# Edits to an antibody Fv against a helix-turn-helix protein

The starting design was an antibody Fv lying across the helices and adjoining loops of a helix-turn-helix protein from Alphaproteobacteria. All structures and outcomes here were predicted computationally, and none was tested experimentally.

Target: MKTTTGSDDDFETMTPERFRLWRKALGLKQKDAADRLGLKKRMIQYYEKGDRDGRPVEIPKSVRLACFAISSGIDDFNGTGTVVAGAPGQPAPADREPETAGHD

Starting design: VH: QVQLVQSGAEVKKPGASVKVSCKASGYTSTAPISHWVRQAPGQGLEWMGRIFTFINAMLYAPRLQDRVTMTRDTSTSTVYMELSSLRSEDTAVYYCARLDVSDKDDDDLPLYWGQGTTVTVSS VL: DVVMTQSPLSLPVTLGQPASISCKSSQSLLHSGGYNRLNWFQQRPGQSPRRLIYKVSNRASGVPDRFSGSGSGTDFTLKISRVEAEDVGVYYCMQDYLTSSTFGQGTRLEIK

Predicted complex (target, then binder):
């Protein structure tokens, strides 16, 4: 069986530094990363600092998985298909509307 | 100073595969992205894809995605591009290009190029 | 796919004179942060490409100040204020969205 090499004991959780490097590598400012992840800019700032008012802030698993999807060119998932990431402020490719009766 | 050294020229027959390596030396900060670009004789540049080597995430040009695979070996700072089911139109010079990203607050991300690898596909 | 269209494809220039290369994208390149992901590359004869301009107007390290970039949205321009012999080569624009990248066809700059 081939899996990613990540067993639980080999896996290092995404650190604030790695999150910041991920964002910078994709050319995203903090606001851009927030928009792409569906989060507030303030949450990005907490993730990159690793701390809020002296308390540790962990990056949720859902966010870590979303970062990977974005790095792979996926902007969204509607439950049946993926939406290809485009320029910020540009809608995901919607090349076909759902077929509706009597409308065309 | 970062240098990218690519593997040597290759001659292949149609239907074969080729795997080109690109080894980085010198200082690199932490989050490299490597691109592969090819140039057929007398033609312009064609982007083939990239590998985000920090997280092993790949994105391939749609025209090539069924035939191209990019991999990495972080222990040797080497990335690979493999193109399968070769055709004569795959004859080209293949370049690797590496974008280095650091944790510093800096918008100028250096981009380095390899010397190119000539791949000739002929019967 | 975003198509990048350059003009002219061949650009003969007299030494010391200005040169201008146009690049048009089939889709807007605006980013939510208010900048375009548009690059310019130079390829001298027999050499690997090198980046001249990133994010429309920023010169890469070591690039002479006679090179400048401008534009927004779909229309972009590379200018060389005073062409030198070493500027001979092919110039490419490239869009760099997260989903894919594409190059223009290239503009061959020659000294006439």
């Amino acid at each position: 069986m081939k899996t990613t090499t990540g067993s639980d004991d080999d896996f290092e959780t995404m650190t604030p530094e790695r999150f910041r490097l991920w964002r910078k590598a994709l050319g995203l400012k903090q606001k851009d990363a927030a928009d792409r992840l569906g989060l507030k800019k303030r949450m990005i700032q907490y993730y990159e600092k690793g701390d809020r008012d002296g308390r540790p802030v962990e990056i949720p698993k859902s966010v870590r998985l979303a970062c990977f999807a974005i790095s792979s060119g996926i902007d969204d998932f509607n439950g049946t298909g993926t939406v290809v990431a485009g320029a910020p402020g540009q809608p995901a490719p919607a090349d076909r509307e759902p077929e509706t009766a009597g409308h065309d | 100073q970062v240098q990218l050294v690519q593997s040597g020229a290759e001659v292949k027959k149609p239907g074969a595969s080729v795997k080109v390596s690109c080894k980085a030396s010198g200082y690199t900060s932490t989050a490299p992205i490597s691109h592969w670009v090819r140039q057929a004789p007398g033609q312009g540049l064609e982007w083939m894809g990239r590998i985000f080597t920090f997280i092993n995430a790949m994105l391939y040009a749609p025209r090539l995605q069924d035939r191209v695979t990019m991999t990495r070996d972080t222990s040797t700072s080497t990335v690979y591009m493999e193109l399968s089911s070769l055709r004569s139109e795959d004859t080209a010079v293949y370049y690797c290009a590496r974008l280095d990203v650091s944790d510093k607050d800096d918008d100028d991300l250096p981009l380095y190029w390899g010397q190119g690898t000539t791949v000739t596909v002929s019967s | 796919d975003v198509v990048m269209t350059q003009s002219p494809l061949s650009l003969p220039v007299t030494l010391g004179q200005p040169a201008s290369i146009s690049c048009k994208s089939s889709q807007s390149l605006l980013h939510s942060g208010g900048y375009n992901r548009l690059n310019w590359f130079q390829q001298r004869p027999g050499q690997s490409p090198r980046r001249l301009i990133y994010k429309v107007s920023n010169r890469a390290s070591g690039v002479p100040d006679r090179f400048s970039g401008s534009g927004s949205g779909t229309d972009f321009t590379l200018k060389i204020s005073r062409v030198e012999a070493e500027d001979v080569g092919v110039y490419y624009c490239m869009q760099d969205y997260l989903t894919s990248s594409t190059f223009g066809q290239g503009t061959r700059l020659e000294i006439k």

Binder residues carry HC (heavy chain) or LC (light chain), unprefixed residues are the target's, and numbering is sequential along each chain.

HC Ile33, HC Phe52 and HC Val101 clustered around Ala25, near the end of a target helix, while the CDR-H3 backbone hydrogen-bonded to Arg20 and Lys24. On another helix, HC Ala57 rested against Phe68 and Ser71, and HC Arg50 bonded to the Ser71 backbone. The light chain reached Leu26, Lys29 and the stretch from Val84 to Ala87.

## Step 1: HC Phe52Val and HC Val101Tyr

HC Phe52Val with HC Val101Tyr left predicted affinity about level with the start. The phenylalanine had covered Trp22, Ala25, Leu26 and Ser71, whereas valine only grazed Leu26 in a shifted pose. The tyrosine preserved the packing against Lys24 and Ala25.

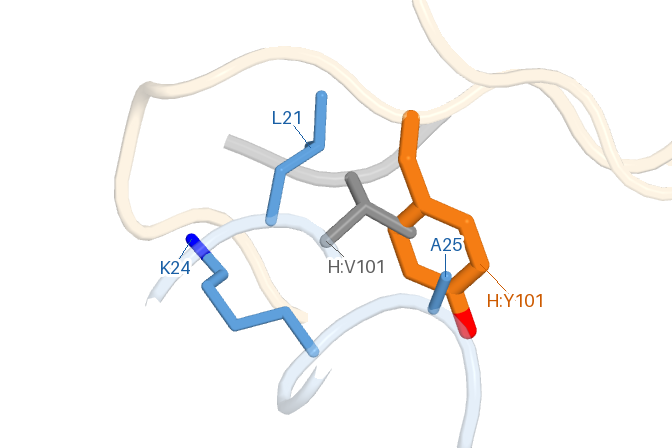
HC Val101Tyr, with the old side chain gray, the new one orange, and target Leu21, Lys24 and Ala25 blue. Throughout, dashed lines are the polar contacts of just the one model drawn; the discussion ignores those that don't recur across predictions.

## Step 2: HC Lys104Ser and LC Arg37Phe

Pairing HC Lys104Ser with LC Arg37Phe made little difference to predicted binding. Serine kept the hydrogen bond to Lys24, which used the binder's backbone. Phenylalanine gave up arginine's bond to the Leu26 backbone and merely brushed Gly27, while HC Asp105 gained a salt bridge to Arg20.

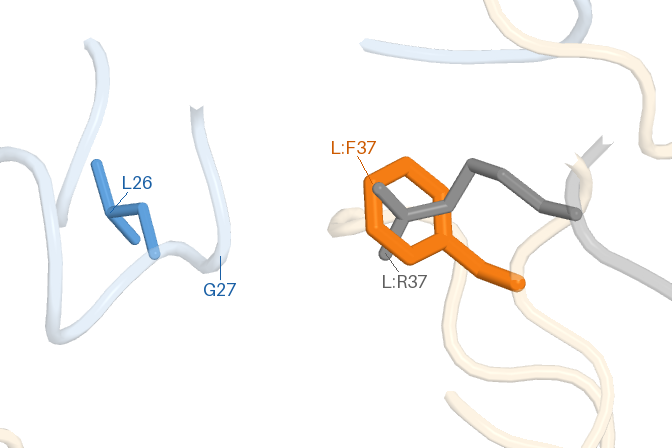
LC Arg37Phe beside target Leu26 and Gly27.

## Step 3: HC Ser102Thr and LC Thr99Leu

HC Ser102Thr and LC Thr99Leu gave a comparable predicted binder. HC Thr102 retained the backbone bond to Lys24. Leucine lost the old contacts with Val84 and Ala85, but the pose moved and LC Leu98 met Arg36, perhaps compensating.

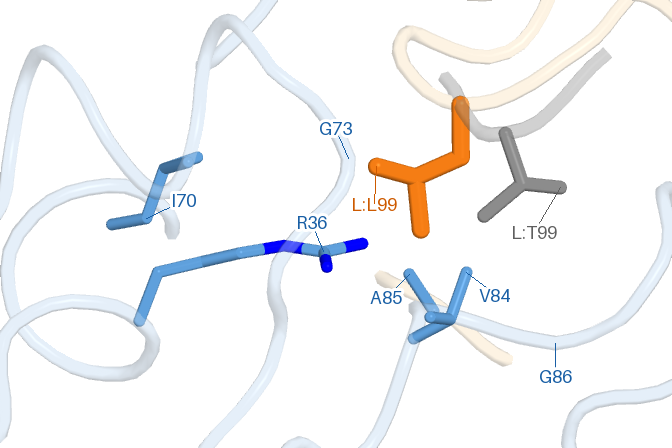
LC Thr99Leu with target Arg36, Val84 and Ala85.

## Step 4: HC Ser102Thr and LC Tyr97Ser

Predicted affinity held steady with HC Ser102Thr and LC Tyr97Ser. The bond to Lys24 again survived, and LC Ser97 lay against Pro88 where tyrosine had met Ala87. CDR-L1 gained hydrogen bonds to Asp32 and Gly89, while HC Asp103 lost its bond to Arg20.

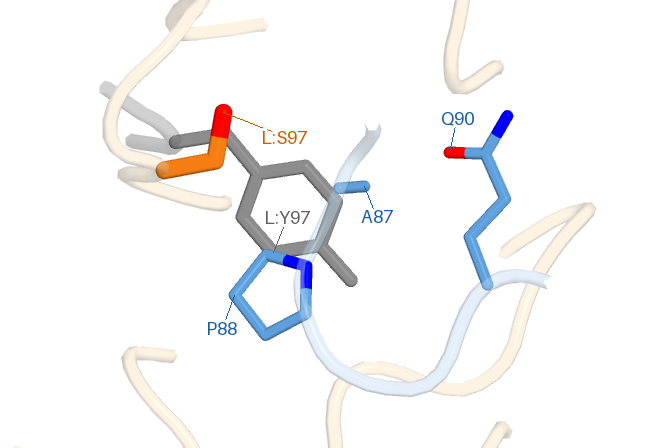
LC Tyr97Ser near target Ala87, Pro88 and Gln90.

## Step 5: HC Arg50Ser and HC Phe54Tyr

HC Arg50Ser with HC Phe54Tyr brought a large predicted loss. The variant could not be placed reliably, leaving only the old contacts as clues. Serine was probably too short to replace arginine's bond to the Ser71 backbone, and the added hydroxyl may have disturbed the ring's fit against Arg18.

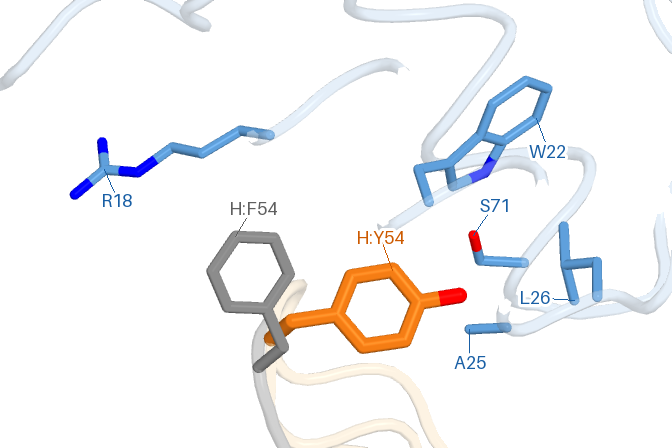
HC Phe54Tyr laid onto the starting pose, near target Arg18, Trp22 and Ala25.

## Step 6: HC Val101Tyr and HC Ser102Met

Together, HC Val101Tyr and HC Ser102Met were predicted to weaken binding. Valine had packed against Lys24 and Ala25, and serine's backbone had bonded to Lys24, but the new pose was uncertain. Since the tyrosine was tolerated in step 1, suspicion fell on methionine, or on having two bulky neighbors.

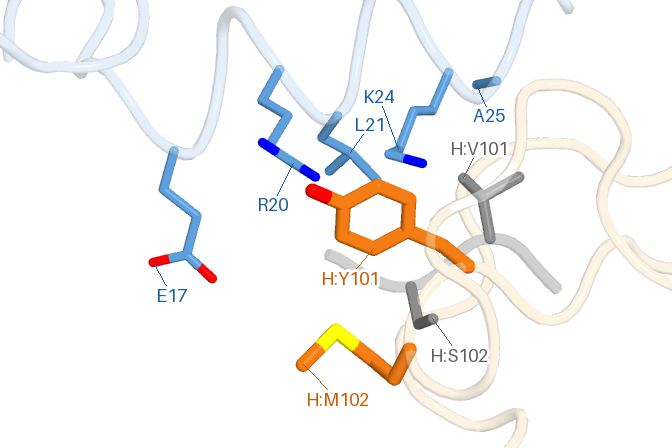
HC Val101Tyr and HC Ser102Met by target Leu21, Lys24 and Ala25.

## Step 7: HC Phe54Tyr and HC Ala57Tyr

Predicted affinity fell sharply with HC Phe54Tyr and HC Ala57Tyr. No dependable pose emerged. Alanine had sat against Phe68 and Ser71, where a ring might not fit. However, HC Phe54Tyr, at the Arg18 contact, was also present in step 5 and could have contributed both times.

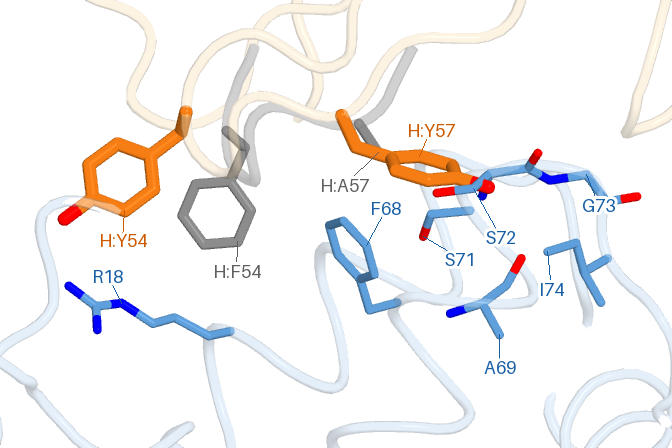
HC Ala57Tyr and HC Phe54Tyr laid onto the starting pose, with target Arg18, Phe68 and Ser71.

## Step 8: HC Met58Val and LC Tyr35Asp

HC Met58Val and LC Tyr35Asp made a better predicted binder, which replaced the start as the current lead. The contacts did not explain why. Valine skimmed Ser71 and Ser72, much as methionine had skimmed Ser72. As the pose shifted, aspartate traded tyrosine's packing against Lys29 for a normally unfavorable place near the like-charged Asp32.

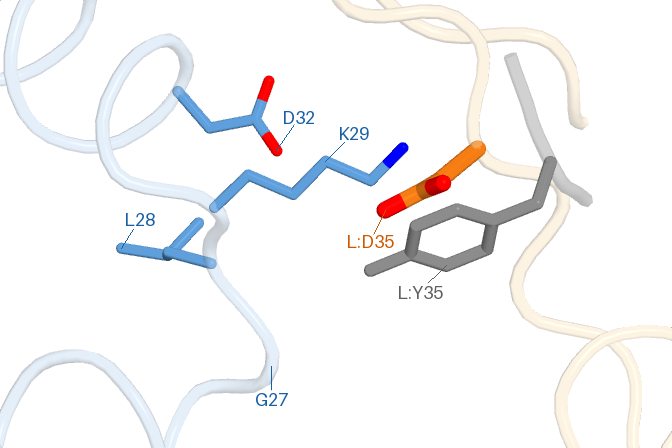
LC Tyr35Asp beside target Lys29 and Asp32.

## Step 9: HC Ser102Lys and LC Tyr97His

With HC Ser102Lys and LC Tyr97His, predicted affinity was lower than the current lead's. Lysine lost the backbone bond to Lys24 and brought a positive charge near it. Histidine kept tyrosine's contact with Pro88 but not Ala87. Alongside step 6, this suggested that long side chains suited HC position 102 poorly.

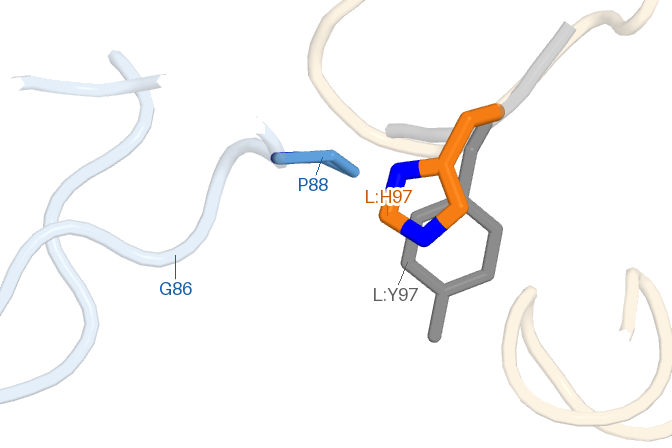
LC Tyr97His near target Gly86 and Pro88, with the old binder laid onto the new pose.

## Step 10: HC Pro32Ala and LC Val56Ala

HC Pro32Ala with LC Val56Ala produced a large predicted gain, and both were carried forward. Proline had touched Ala25, whereas the valine and both alanines made no stable target contact. The pose shifted, moving HC Phe54 from Arg18 to Ala25 and bringing HC Ala31 onto Leu21. HC Ile55 replaced HC Phe52 against Trp22, and HC Ser102 lost its bond to Lys24. Removing proline may have let CDR-H1 resettle, though neither edit was tried alone.

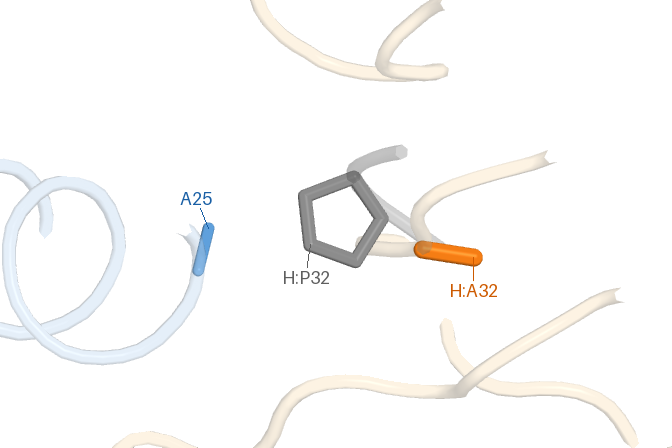
HC Pro32Ala and target Ala25.

## Step 11: HC Phe52Ile and HC Leu109Phe

Predicted affinity rose with HC Phe52Ile and HC Leu109Phe, and this variant became the current lead. Isoleucine loosened the old ring's contact with Ala25 and Ser71. HC Phe109 reached Lys24, which leucine had not, and HC Asp107 formed a salt bridge to it. An aromatic face can lie along lysine's hydrocarbon stem, a plausible contribution here.

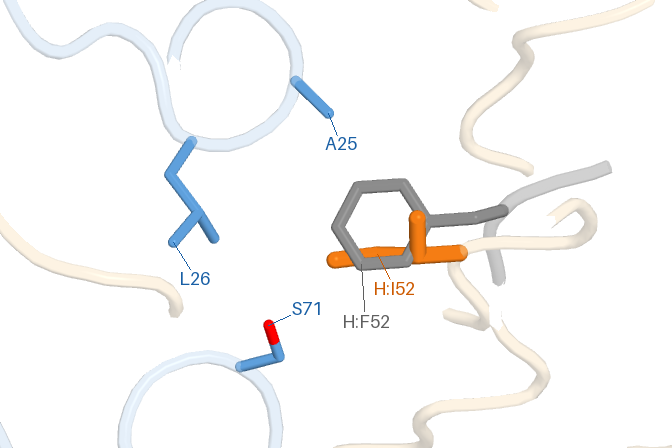
HC Phe52Ile facing target Ala25, Leu26 and Ser71.

## Step 12: HC Ser102Thr and HC Asp103Asn

HC Ser102Thr and HC Asp103Asn left predicted binding essentially unchanged. Threonine, like serine, hardly reached Leu21 and Lys24. Asparagine exchanged the Arg20 salt bridge for hydrogen bonds with Glu17, Arg20 and Leu21, while HC Asp105 took over the charge pairing.

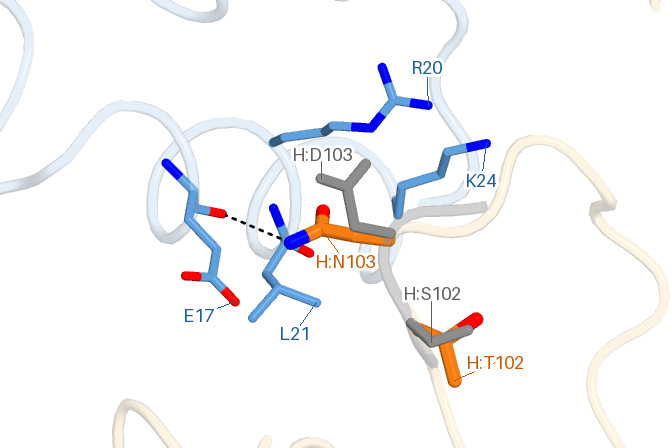
HC Asp103Asn and HC Ser102Thr with target Glu17, Arg20, Leu21 and Lys24.

## Step 13: HC Lys104Ala and HC Asp107Gln

Combining HC Lys104Ala and HC Asp107Gln brought no clear predicted gain or loss. Alanine kept the backbone bond to Lys24. Glutamine lost the salt bridge to that lysine, but HC Asp103 supplied another, suggesting that the loop's acids could cover for each other.

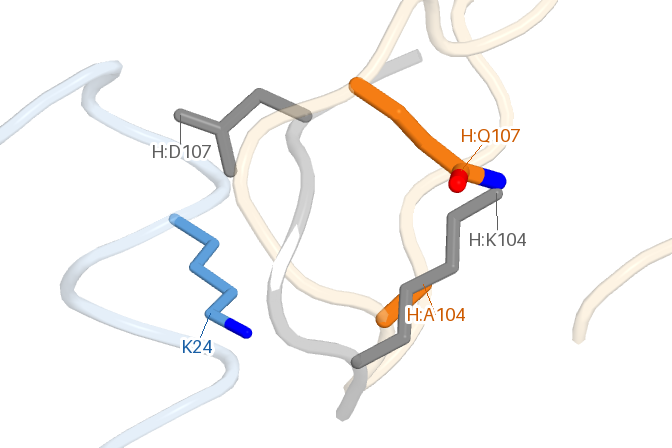
HC Lys104Ala and HC Asp107Gln around target Lys24.

## Step 14: HC Leu59Lys and LC Asp35Tyr

HC Leu59Lys with LC Asp35Tyr made a far poorer predicted binder. Tyrosine still packed against Lys29 and added a bond to the Gly27 backbone, but aspartate's salt bridge to Lys29 was gone. The pose moved, and LC Ser32 lost its bond to target Asp35. HC Lys59 touched the target as lightly as leucine had, though its charge could also have mattered.

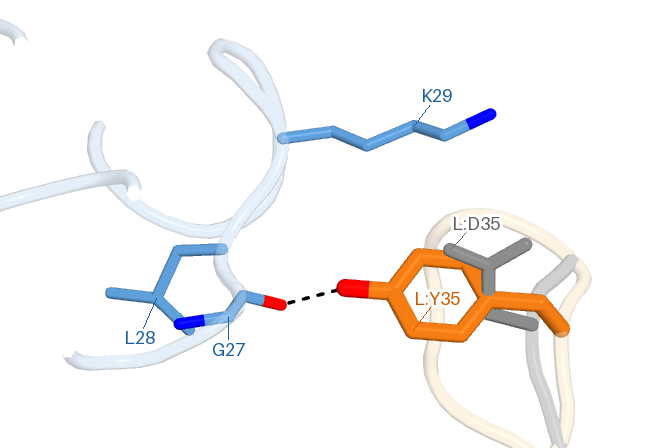
LC Asp35Tyr by target Gly27, Leu28 and Lys29, with the old binder laid onto the new pose.

## Step 15: HC Val101Ser and HC Asp107Asn

HC Val101Ser and HC Asp107Asn were predicted to weaken binding greatly. Small, polar serine scarcely reached Ala25, where valine had packed, and asparagine dropped the Lys24 salt bridge. Losing HC Asp107 had been tolerated in step 13, which pointed toward the valine, although this time no replacement bridge appeared.

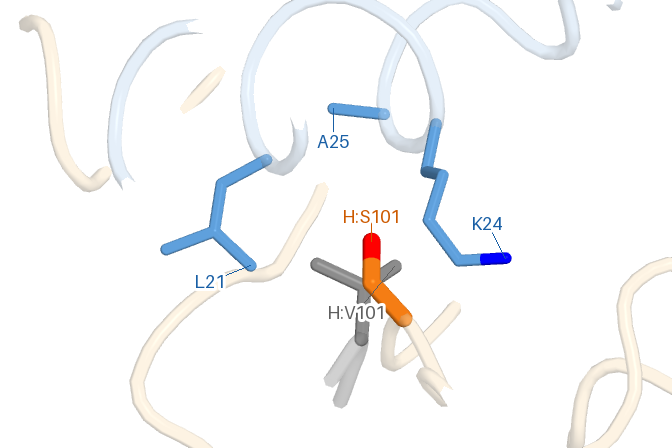
HC Val101Ser opposite target Leu21, Lys24 and Ala25.

## Step 16: LC Gln27His and LC Asp35Glu

LC Gln27His with LC Asp35Glu roughly matched the current lead in predicted affinity. Histidine swapped a bond to the Gly86 backbone for packing against Pro88. Glutamate stayed against Lys29 without the salt bridge, so negative charge nearby may have mattered more than that exact pairing.

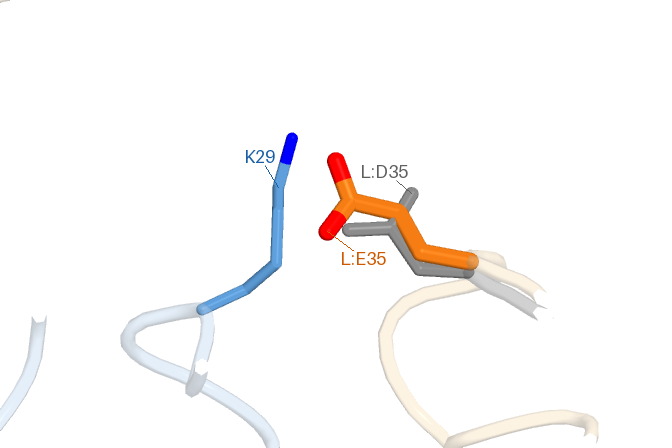
LC Asp35Glu beside target Lys29.

## Step 17: HC Asp103Glu and LC Arg37Lys

After HC Asp103Glu and LC Arg37Lys, predicted binding was much the same. Glutamate packed more widely along the helix, but lost the Arg20 salt bridge and approached the like-charged Glu17, effects that may have cancelled. Lysine preserved arginine's bond to the Gly27 backbone.

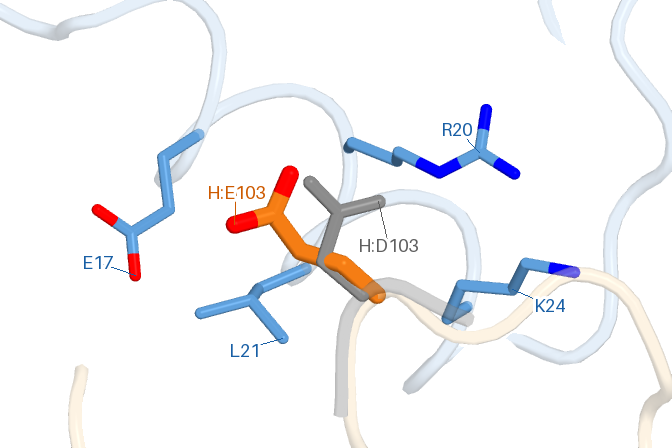
HC Asp103Glu with target Glu17, Arg20 and Leu21.

## Step 18: HC Lys104Asp and LC Arg37Phe

HC Lys104Asp and LC Arg37Phe had no appreciable effect on predicted affinity. Aspartate lost the backbone bond to Lys24, and phenylalanine lay against Gly27 without arginine's hydrogen bond. In the shifted pose HC Val101 regained packing against Lys24, possibly offsetting both.

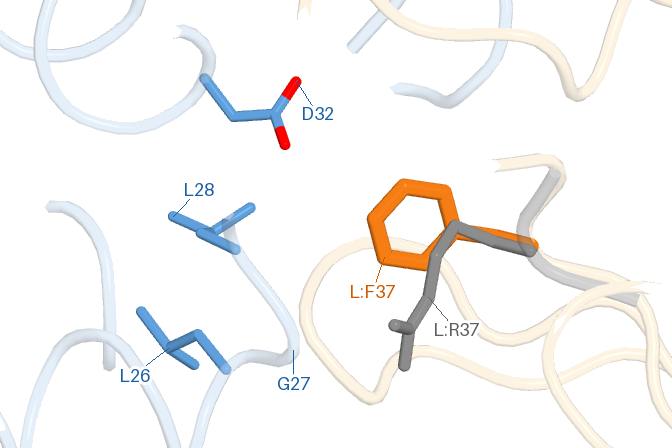
LC Arg37Phe near target Leu26, Gly27 and Asp32, with the old binder laid onto the new pose.

## The final design and what the target wants

The best design came from step 11 and was a far better predicted binder than the start, with a confidently modelled interface. It carried HC Pro32Ala, HC Phe52Ile, HC Met58Val, HC Leu109Phe, LC Tyr35Asp and LC Val56Ala.

Final design: VH: QVQLVQSGAEVKKPGASVKVSCKASGYTSTAAISHWVRQAPGQGLEWMGRIITFINAVLYAPRLQDRVTMTRDTSTSTVYMELSSLRSEDTAVYYCARLDVSDKDDDDFPLYWGQGTTVTVSS VL: DVVMTQSPLSLPVTLGQPASISCKSSQSLLHSGGDNRLNWFQQRPGQSPRRLIYKASNRASGVPDRFSGSGSGTDFTLKISRVEAEDVGVYYCMQDYLTSSTFGQGTRLEIK

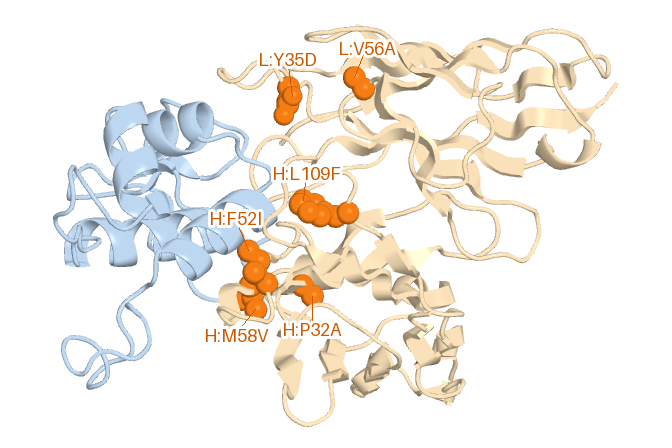
The final complex, with the target pale blue, the binder pale orange and side chains differing from the start as orange spheres.

Because edits came in pairs, preferences at single positions remained inferences. The predictions favored nonpolar cover over Leu21, Ala25 and the stem of Lys24, supplied by HC Ala31, HC Ile33, HC Phe54, HC Val101 and HC Phe109. They also favored keeping HC Arg50 to reach the Ser71 backbone and the small HC Ala57 against Phe68.

Around that core, they favored acids facing the target's basic residues: HC Asp103 at Arg20, HC Asp107 at Lys24, and aspartate or glutamate at LC position 35 beside Lys29. Each of these salt bridges was individually dispensable. LC His31 and LC Ser32 added hydrogen bonds to Asp32, while HC position 104 and LC position 37 accepted varied side chains.

The changes to avoid were those that accompanied predicted losses, chiefly serine at HC positions 50 or 101, tyrosine at HC positions 54 or 57, a long side chain at HC position 102, and lysine at HC position 59 together with tyrosine at LC position 35.